# Side-chain swaps in a minibinder against a bacterial restriction endonuclease

The starting design was a 94-residue minibinder that rested its third and fourth helices against a bacterial restriction endonuclease. Nothing was measured experimentally; all structures and binding effects were computed predictions.

Target sequence: MTDAMLPFSRPTLEDVLADMKARYDADPVAAVRSQGFIKMLHKYVADGLRDRLTDDARRQGIQVKEEVRVFGSHKPKDVDVAVVHPDNGVLLSVGVRSQMASVGNNVLEYYQGIIGECISLQDRFPMAVYGYVYLHPLISRKWGKVAGERVAREERPDHARYARMYAAVTGRDGKGYKDLRGIYDQFAYLVVDFDQVPLPGIRDDVVQQGVPLEKADLRIETFVDRLVDTFVDRNIWLDVFRPKD

Starting binder sequence: SLEEILKSEPAREIIRILIKKGVIYYDPETGRLRLAPSTTREEIKEIFKEFKEEHKAKDISSSDRRALNQLYFLLQHRGDIFETPDGRELLRAR

Co-folded model of the target and the binder:
């Protein structure tokens, strides 16, 4: 990956999907257990945010950090991407998760987990902007071995249902202060067809069957812009991010 | 925090403007400043933007900017603005 990812270049979504597919094809069982599997996806988000920092924000020591430990009100928590002010703490937080196997069995447990994560951070950093990125494959495969050979059980997850679940915990406009608890500002639900050639494809159409764009935008392509817009609208006296060009 | 907001003179100044415009009011039964039900989020945003423009040439500290942001957040989400032991101190402004 070193040659494909220069120190100063921002990964594209294409780069992210290619890296994930390469890791998955090399060893699907190890890939899904590895923290490295989603690493380029957090870098995509983090570098998108870094690119939007103003010079004034950089001079103040505001940084976009990846894989940072913070202490919420209930327990310590690793945050995949955070925008951190040296004196004021977390200004923006993004969680990133993928679930490549056993989607139907575990999605409700993980859904409850991301709500609890939001609450814990909100209790400590009530003004921070909260985002989440969740990835499912179009076809989920649970790999195992039968007689020494690797085989897969396939399922097509109910992406429309999961999109509705994620949209239900997204969006703070029009909500009273007490109703913000457990609600993210922005959410990206990324469904990827890893079987598409020559490169994996994003299946926003599948997500939109559950949540049309008119109701909510859950696209990864707009996610960083939506986070920045939320931040700028909330923090009209802080010069941290440039608006979209 | 409430203490940070109440310590900030620019935040106190915009509170007085908001009271004068009928956006917030002092409730003597609870001792709290409250948001008038008819106020819209867009009206609040316009008042804060106008205040920011009027203060462009003034030196507003980092802590004052944070206090202003906290107040704006509370108003945008129709929260109780804060409990104050004597909200009348805020009304002493010119």
């Amino acid at each position: 990956m070193t040659d494909a990812m220069l120190p100063f270049s921002r990964p594209t979504l294409e780069d992210v999907l290619a890296d994930m597919k390469a890791r998955y094809d090399a060893d699907p069982v190890a890939a899904v257990r590895s923290q490295g599997f989603i690493k380029m996806l957090h870098k995509y988000v983090a570098d998108g945010l870094r690119d939007r920092l103003t010079d004034d924000a950089r001079r103040q020591g505001i940084q976009v950090k990846e894989e940072v430990r913070v202490f919420g009100s209930h327990k310590p928590k690793d945050v995949d991407v955070a925008v951190v002010h040296p004196d004021n703490g977390v200004l923006l937080s993004v969680g990133v998760r993928s679930q490549m196997a056993s989607v139907g069995n575990n999605v409700l447990e993980y859904y409850q987990g991301i709500i609890g994560e939001c609450i814990s951070l909100q209790d400590r950093f009530p003004m921070a902007v909260y985002g989440y990125v969740y990835l499912h494959p179009l076809i989920s495969r649970k790999w195992g071995k039968v007689a020494g050979e690797r085989v897969a059980r396939e399922e097509r997850p109910d992406h429309a249902r999961y999109a509705r679940m994620y949209a239900a915990v997204t969006g703070r406009d029009g909500k009273g202060y007490k109703d913000l608890r457990g609600i993210y500002d922005q959410f990206a639900y990324l469904v990827v067809d890893f079987d598409q050639v020559p490169l994996p494809g994003i299946r926003d159409d599948v997500v939109q069957q559950g949540v049309p764009l008119e109701k909510a935008d859950l696209r990864i392509e707009t996610f960083v812009d939506r986070l920045v817009d939320t931040f700028v609208d909330r923090n009209i006296w802080l010069d941290v991010f440039r608006p979209k060009d | 925090s409430l203490e940070e907001i109440l310590k900030s003179e620019p935040a106190r100044e915009i509170i007085r403007i908001l009271i004068k415009k009928g956006v917030i009011y002092y409730d003597p039964e609870t001792g709290r400043l409250r948001l008038a039900p008819s106020t819209t989020r867009e009206e609040i945003k316009e008042i804060f933007k106008e205040f920011k423009e009027e203060h462009k040439a003034k030196d507003i500290s980092s802590s004052d900017r944070r206090a202003l942001n906290q107040l704006y957040f509370l108003l945008q989400h129709r929260g109780d603005i804060f409990e104050t032991p004597d909200g009348r101190e805020l009304l002493r402004a010119r």

Binder residues F48, F51, K52, R65, L68, N69 and Y72 surrounded a target loop bearing I236 and W237. Further along helix 4, F73, L74 and H77 met target Y177. Below, residues are the binder's unless assigned to the target, and each mutant is compared with its parent, the best design up to that point.

## R41 to L, F48 to N, F73 to R

With R to L at position 41, F to N at position 48 and F to R at position 73, affinity was predicted to fall sharply. In the parent, these residues touched target G174, target I236 and the target patch around M127 and Y177, respectively. The mutant could not be placed reliably, so the loss of two aromatic contacts was only a plausible cause.

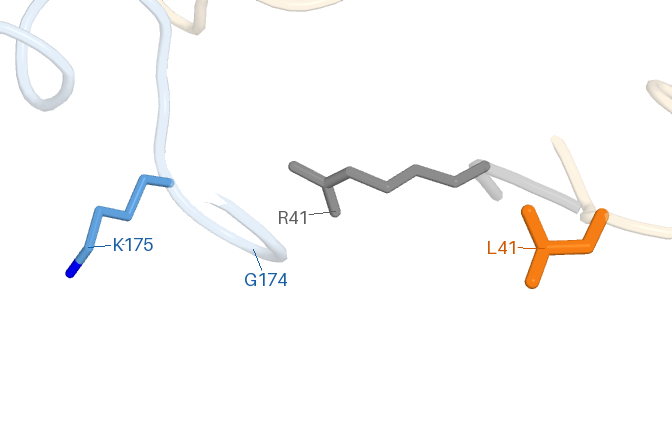
R to L at position 41, overlaid on the parent's pose, with the old side chain gray, the new orange, and target G174 and K175 blue. In every panel, a dashed line is a polar contact in that particular model; the description keeps to bonds found in a majority of the models.

## F51 to I, S62 to F

The predicted outcome for F to I at position 51 and S to F at position 62 was a gain over the parent. I51 still lay against target W237. Where serine had made no lasting contact, F62 on helix 4 reached target Q60, I62, H85, N88 and L238. This newly covered surface probably outweighed a lost salt bridge between K45 and target D233. Both swaps were carried forward.

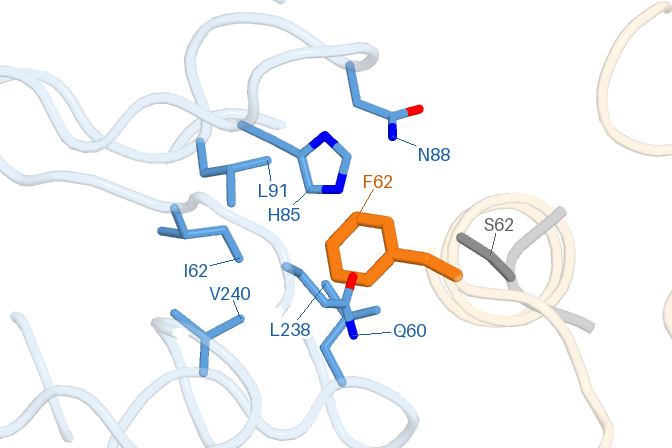
S to F at position 62, with target Q60, I62, H85, N88 and L238.

## I14 to P, F73 to R

Computed affinity following I to P at position 14 and F to R at position 73 turned out lower. R73 hydrogen-bonded to the backbone of target M127, but left target Y177 and L180 and brought its positive charge near target R234. Proline may also have strained helix 2.

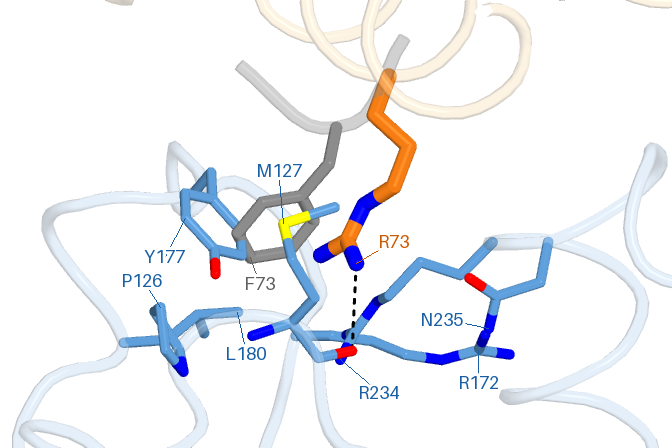
F to R at position 73, with target M127, Y177, L180 and R234.

## K45 to M, Y72 to A, L74 to F

Given K to M at position 45, Y to A at position 72 and L to F at position 74, affinity was expected to decrease. Alanine lost the tyrosine's contact with target I236, and I51 came off target W237. M45 reached target I236 and F74 stayed on target Y177, apparently without compensating.

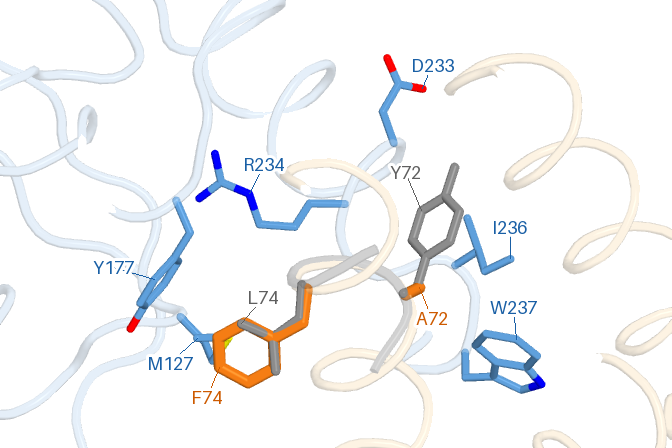
Y to A at position 72 and L to F at position 74, with target Y177 and I236.

## N69 to I, Q70 to Y

Against the parent, N to I at position 69 with Q to Y at position 70 was a predicted wash. I69 traded hydrogen bonds to the target backbone at I236 and W237 for wider nonpolar contact, while Y70 gained a hydrogen bond to target Y177. The effects may have cancelled, and neither swap was kept.

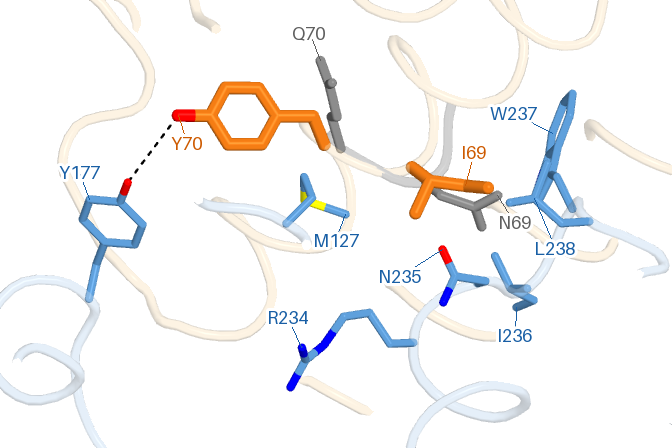
N to I at position 69 and Q to Y at position 70, with target M127, Y177 and W237.

## H55 to E, G79 to M

Modelled affinity after H to E at position 55 and G to M at position 79 was unchanged, and the parent stood. Position 55 only grazed target W237 either way. M79 lay against target Y177, but a flexible side chain on a loop may have added little.

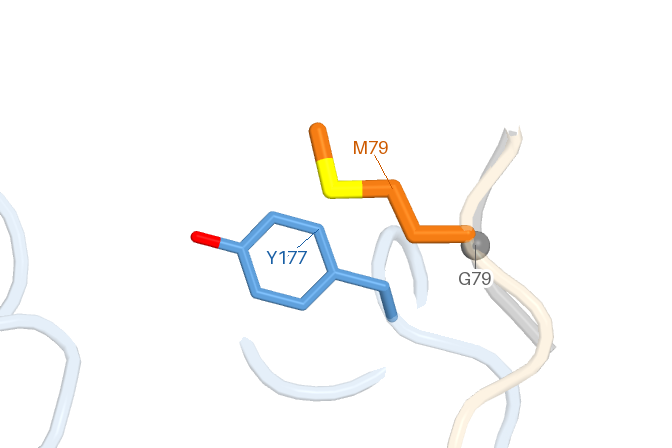
G to M at position 79, with target Y177.

## K52 to Q, N69 to Y

With K to Q at position 52 and N to Y at position 69, affinity was predicted to drop steeply. Both original residues had hydrogen-bonded to the backbone of the target's W237 loop. No dependable pose emerged, but since isoleucine had been tolerated at position 69, tyrosine may have been too bulky there.

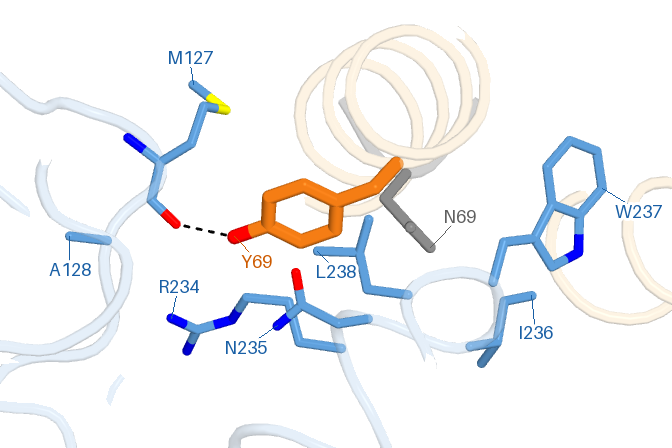
N to Y at position 69, with target N235, I236, W237 and L238.

## L68 to F, F73 to L

The computed result for L to F at position 68 and F to L at position 73 was a loss. Position 68 remained on target W237. The smaller L73 no longer reached target Y177 or L180, and nearby H77 shed several contacts, suggesting that the ring at position 73 had helped seat this end of helix 4.

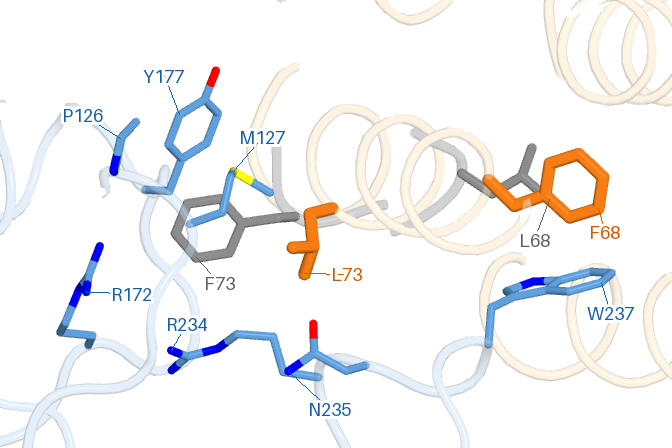
L to F at position 68 and F to L at position 73, with target M127, Y177 and W237.

## H55 to S, S63 to L

Predicted affinity following H to S at position 55 and S to L at position 63 came out about level, so neither was retained. S55 and I60 settled against target W237, but F62 lost target Q60. Leucine, like serine before it, merely brushed target N88.

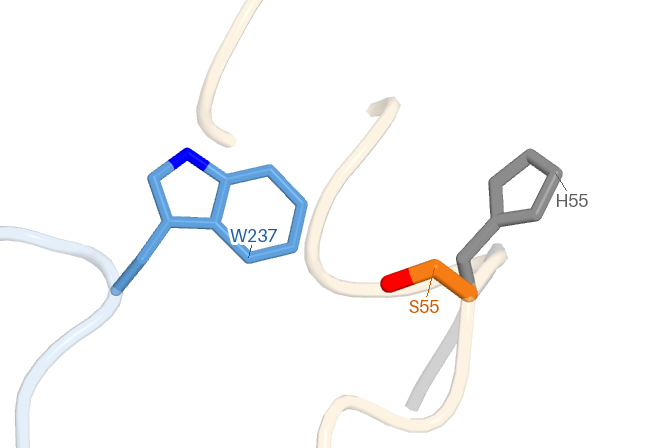
H to S at position 55, with target W237.

## F62 to H, R65 to Y, L74 to I

After F to H at position 62, R to Y at position 65 and L to I at position 74, binding was expected to weaken. The more polar H62 left the phenylalanine's patch and touched only target D87. This seemed the likeliest cause, because Y65 kept target W237 while adding target L238, and I74 kept target Y177.

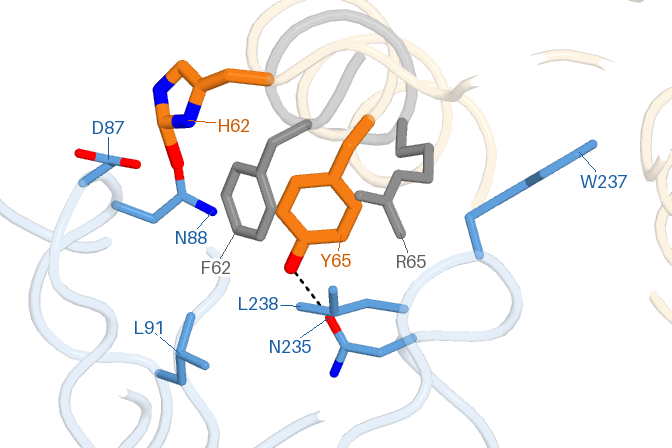
F to H at position 62 and R to Y at position 65, with the parent overlaid on the new pose beside target D87, W237 and L238.

## N69 to D, Y72 to W

The modelled outcome for N to D at position 69 and Y to W at position 72 was a draw, leaving the parent in place. Aspartate, similar in size to asparagine, still bonded to the backbone of the target's W237 loop. W72 kept target I236 and added a hydrogen bond to the backbone of target D233. The contacts did not explain why no gain followed.

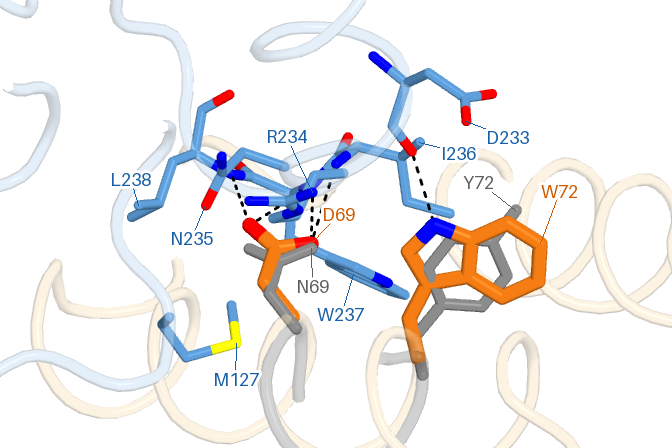
N to D at position 69 and Y to W at position 72, with target D233, I236 and W237.

## K20 to E, K52 to F, L74 to I

Computed affinity following K to E at position 20, K to F at position 52 and L to I at position 74 turned out higher. F52 gave up lysine's hydrogen bond to the backbone of target I236 but set a ring against target W237, onto which F48 also shifted. Aromatic packing plausibly helped, although no swap was isolated. I74 remained on target Y177, and position 20 had no stable contact either way. All three were carried forward.

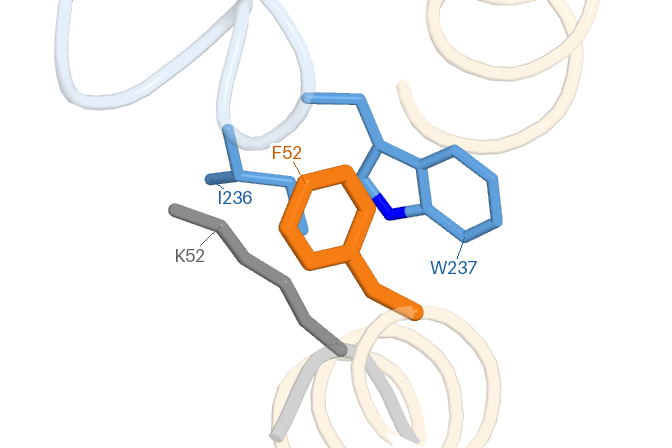
K to F at position 52, with target I236 and W237.

## F62 to N, F73 to Y

With F to N at position 62 and F to Y at position 73, affinity was predicted to decrease greatly. Y73 preserved the old ring's contacts, whereas N62 replaced broad packing with a hydrogen bond to target Q60. This again suggested that position 62 needed a large nonpolar side chain.

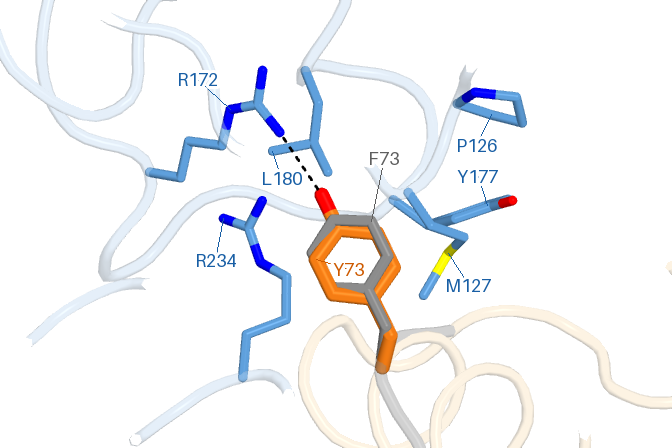
F to Y at position 73, with target M127, Y177, L180 and R234.

## N69 to S, H77 to D

Relative to the parent, N to S at position 69 with H to D at position 77 gave a large predicted loss. The shorter S69 lost its hydrogen bonds to the target's W237 loop. D77 bonded to the backbone of target Y177 but lost histidine's bond to target K175 and its packing against target R172, Y177 and L180. Either swap could have been responsible.

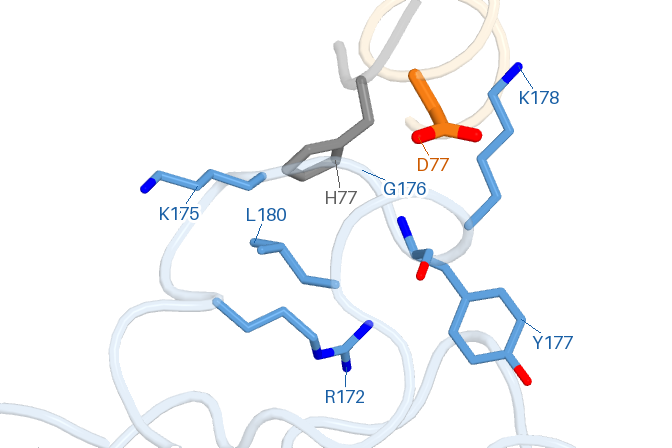
H to D at position 77, with target R172, K175, G176, Y177 and L180.

## K49 to I, H77 to V

Modelled affinity after K to I at position 49 and H to V at position 77 was far lower. Position 49 had scarcely met the target, which pointed to valine. V77 retained only packing against target Y177, having neither histidine's reach nor its hydrogen-bonding ring.

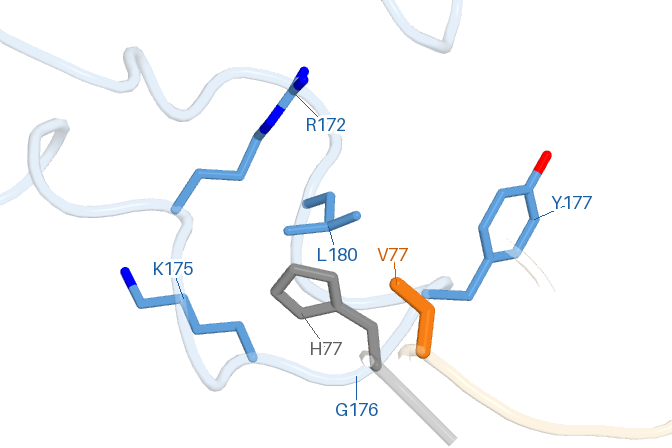
H to V at position 77, with target R172, K175, Y177 and L180.

## F48 to E, R66 to Y

Given F to E at position 48 and R to Y at position 66, affinity was expected to increase. E48 lay against target I236 and W237 and hydrogen-bonded to the latter. Y66 exchanged arginine's bonds to the target backbone at N88 and V90 for added contact with target M127 and L238, nonpolar residues suited to a ring. Either swap may have contributed, and both were kept.

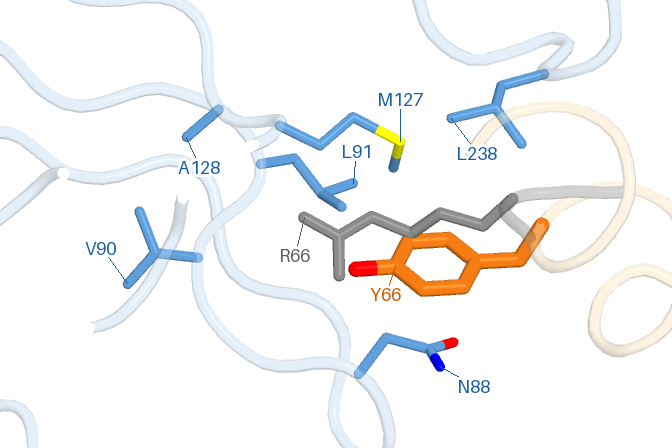
R to Y at position 66, with target N88, L91, M127 and L238.

## The final design and the target's preferences

This last mutant was the best overall and was predicted to bind far better than the starting design. It carried E20, E48, I51, F52, F62, Y66 and I74.

Final binder sequence: SLEEILKSEPAREIIRILIEKGVIYYDPETGRLRLAPSTTREEIKEIEKEIFEEHKAKDISFSDRYALNQLYFILQHRGDIFETPDGRELLRAR

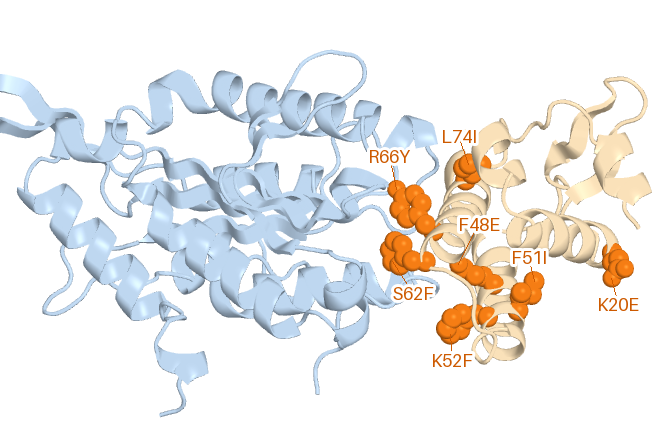
The final complex, with the target pale blue, the binder pale orange and side chains changed from the start as orange spheres.

Because swaps came in groups, preferences at single positions remained inferences. The predictions favored enclosing target W237 with nonpolar side chains at positions 51, 52 and 68, alongside a hydrogen-bonding glutamate at 48. They also favored phenylalanine at 62 and tyrosine at 66 near target L238, an aromatic ring at 73 against target M127, and histidine at 77 beside target K175 and Y177. Position 69 accepted mid-sized side chains (N, D or I), and position 72 a large ring (Y or W).

The predictions disfavored mutants with polar residues at 62, tyrosine or serine at 69, alanine at 72, arginine or leucine at 73, or aspartate or valine at 77.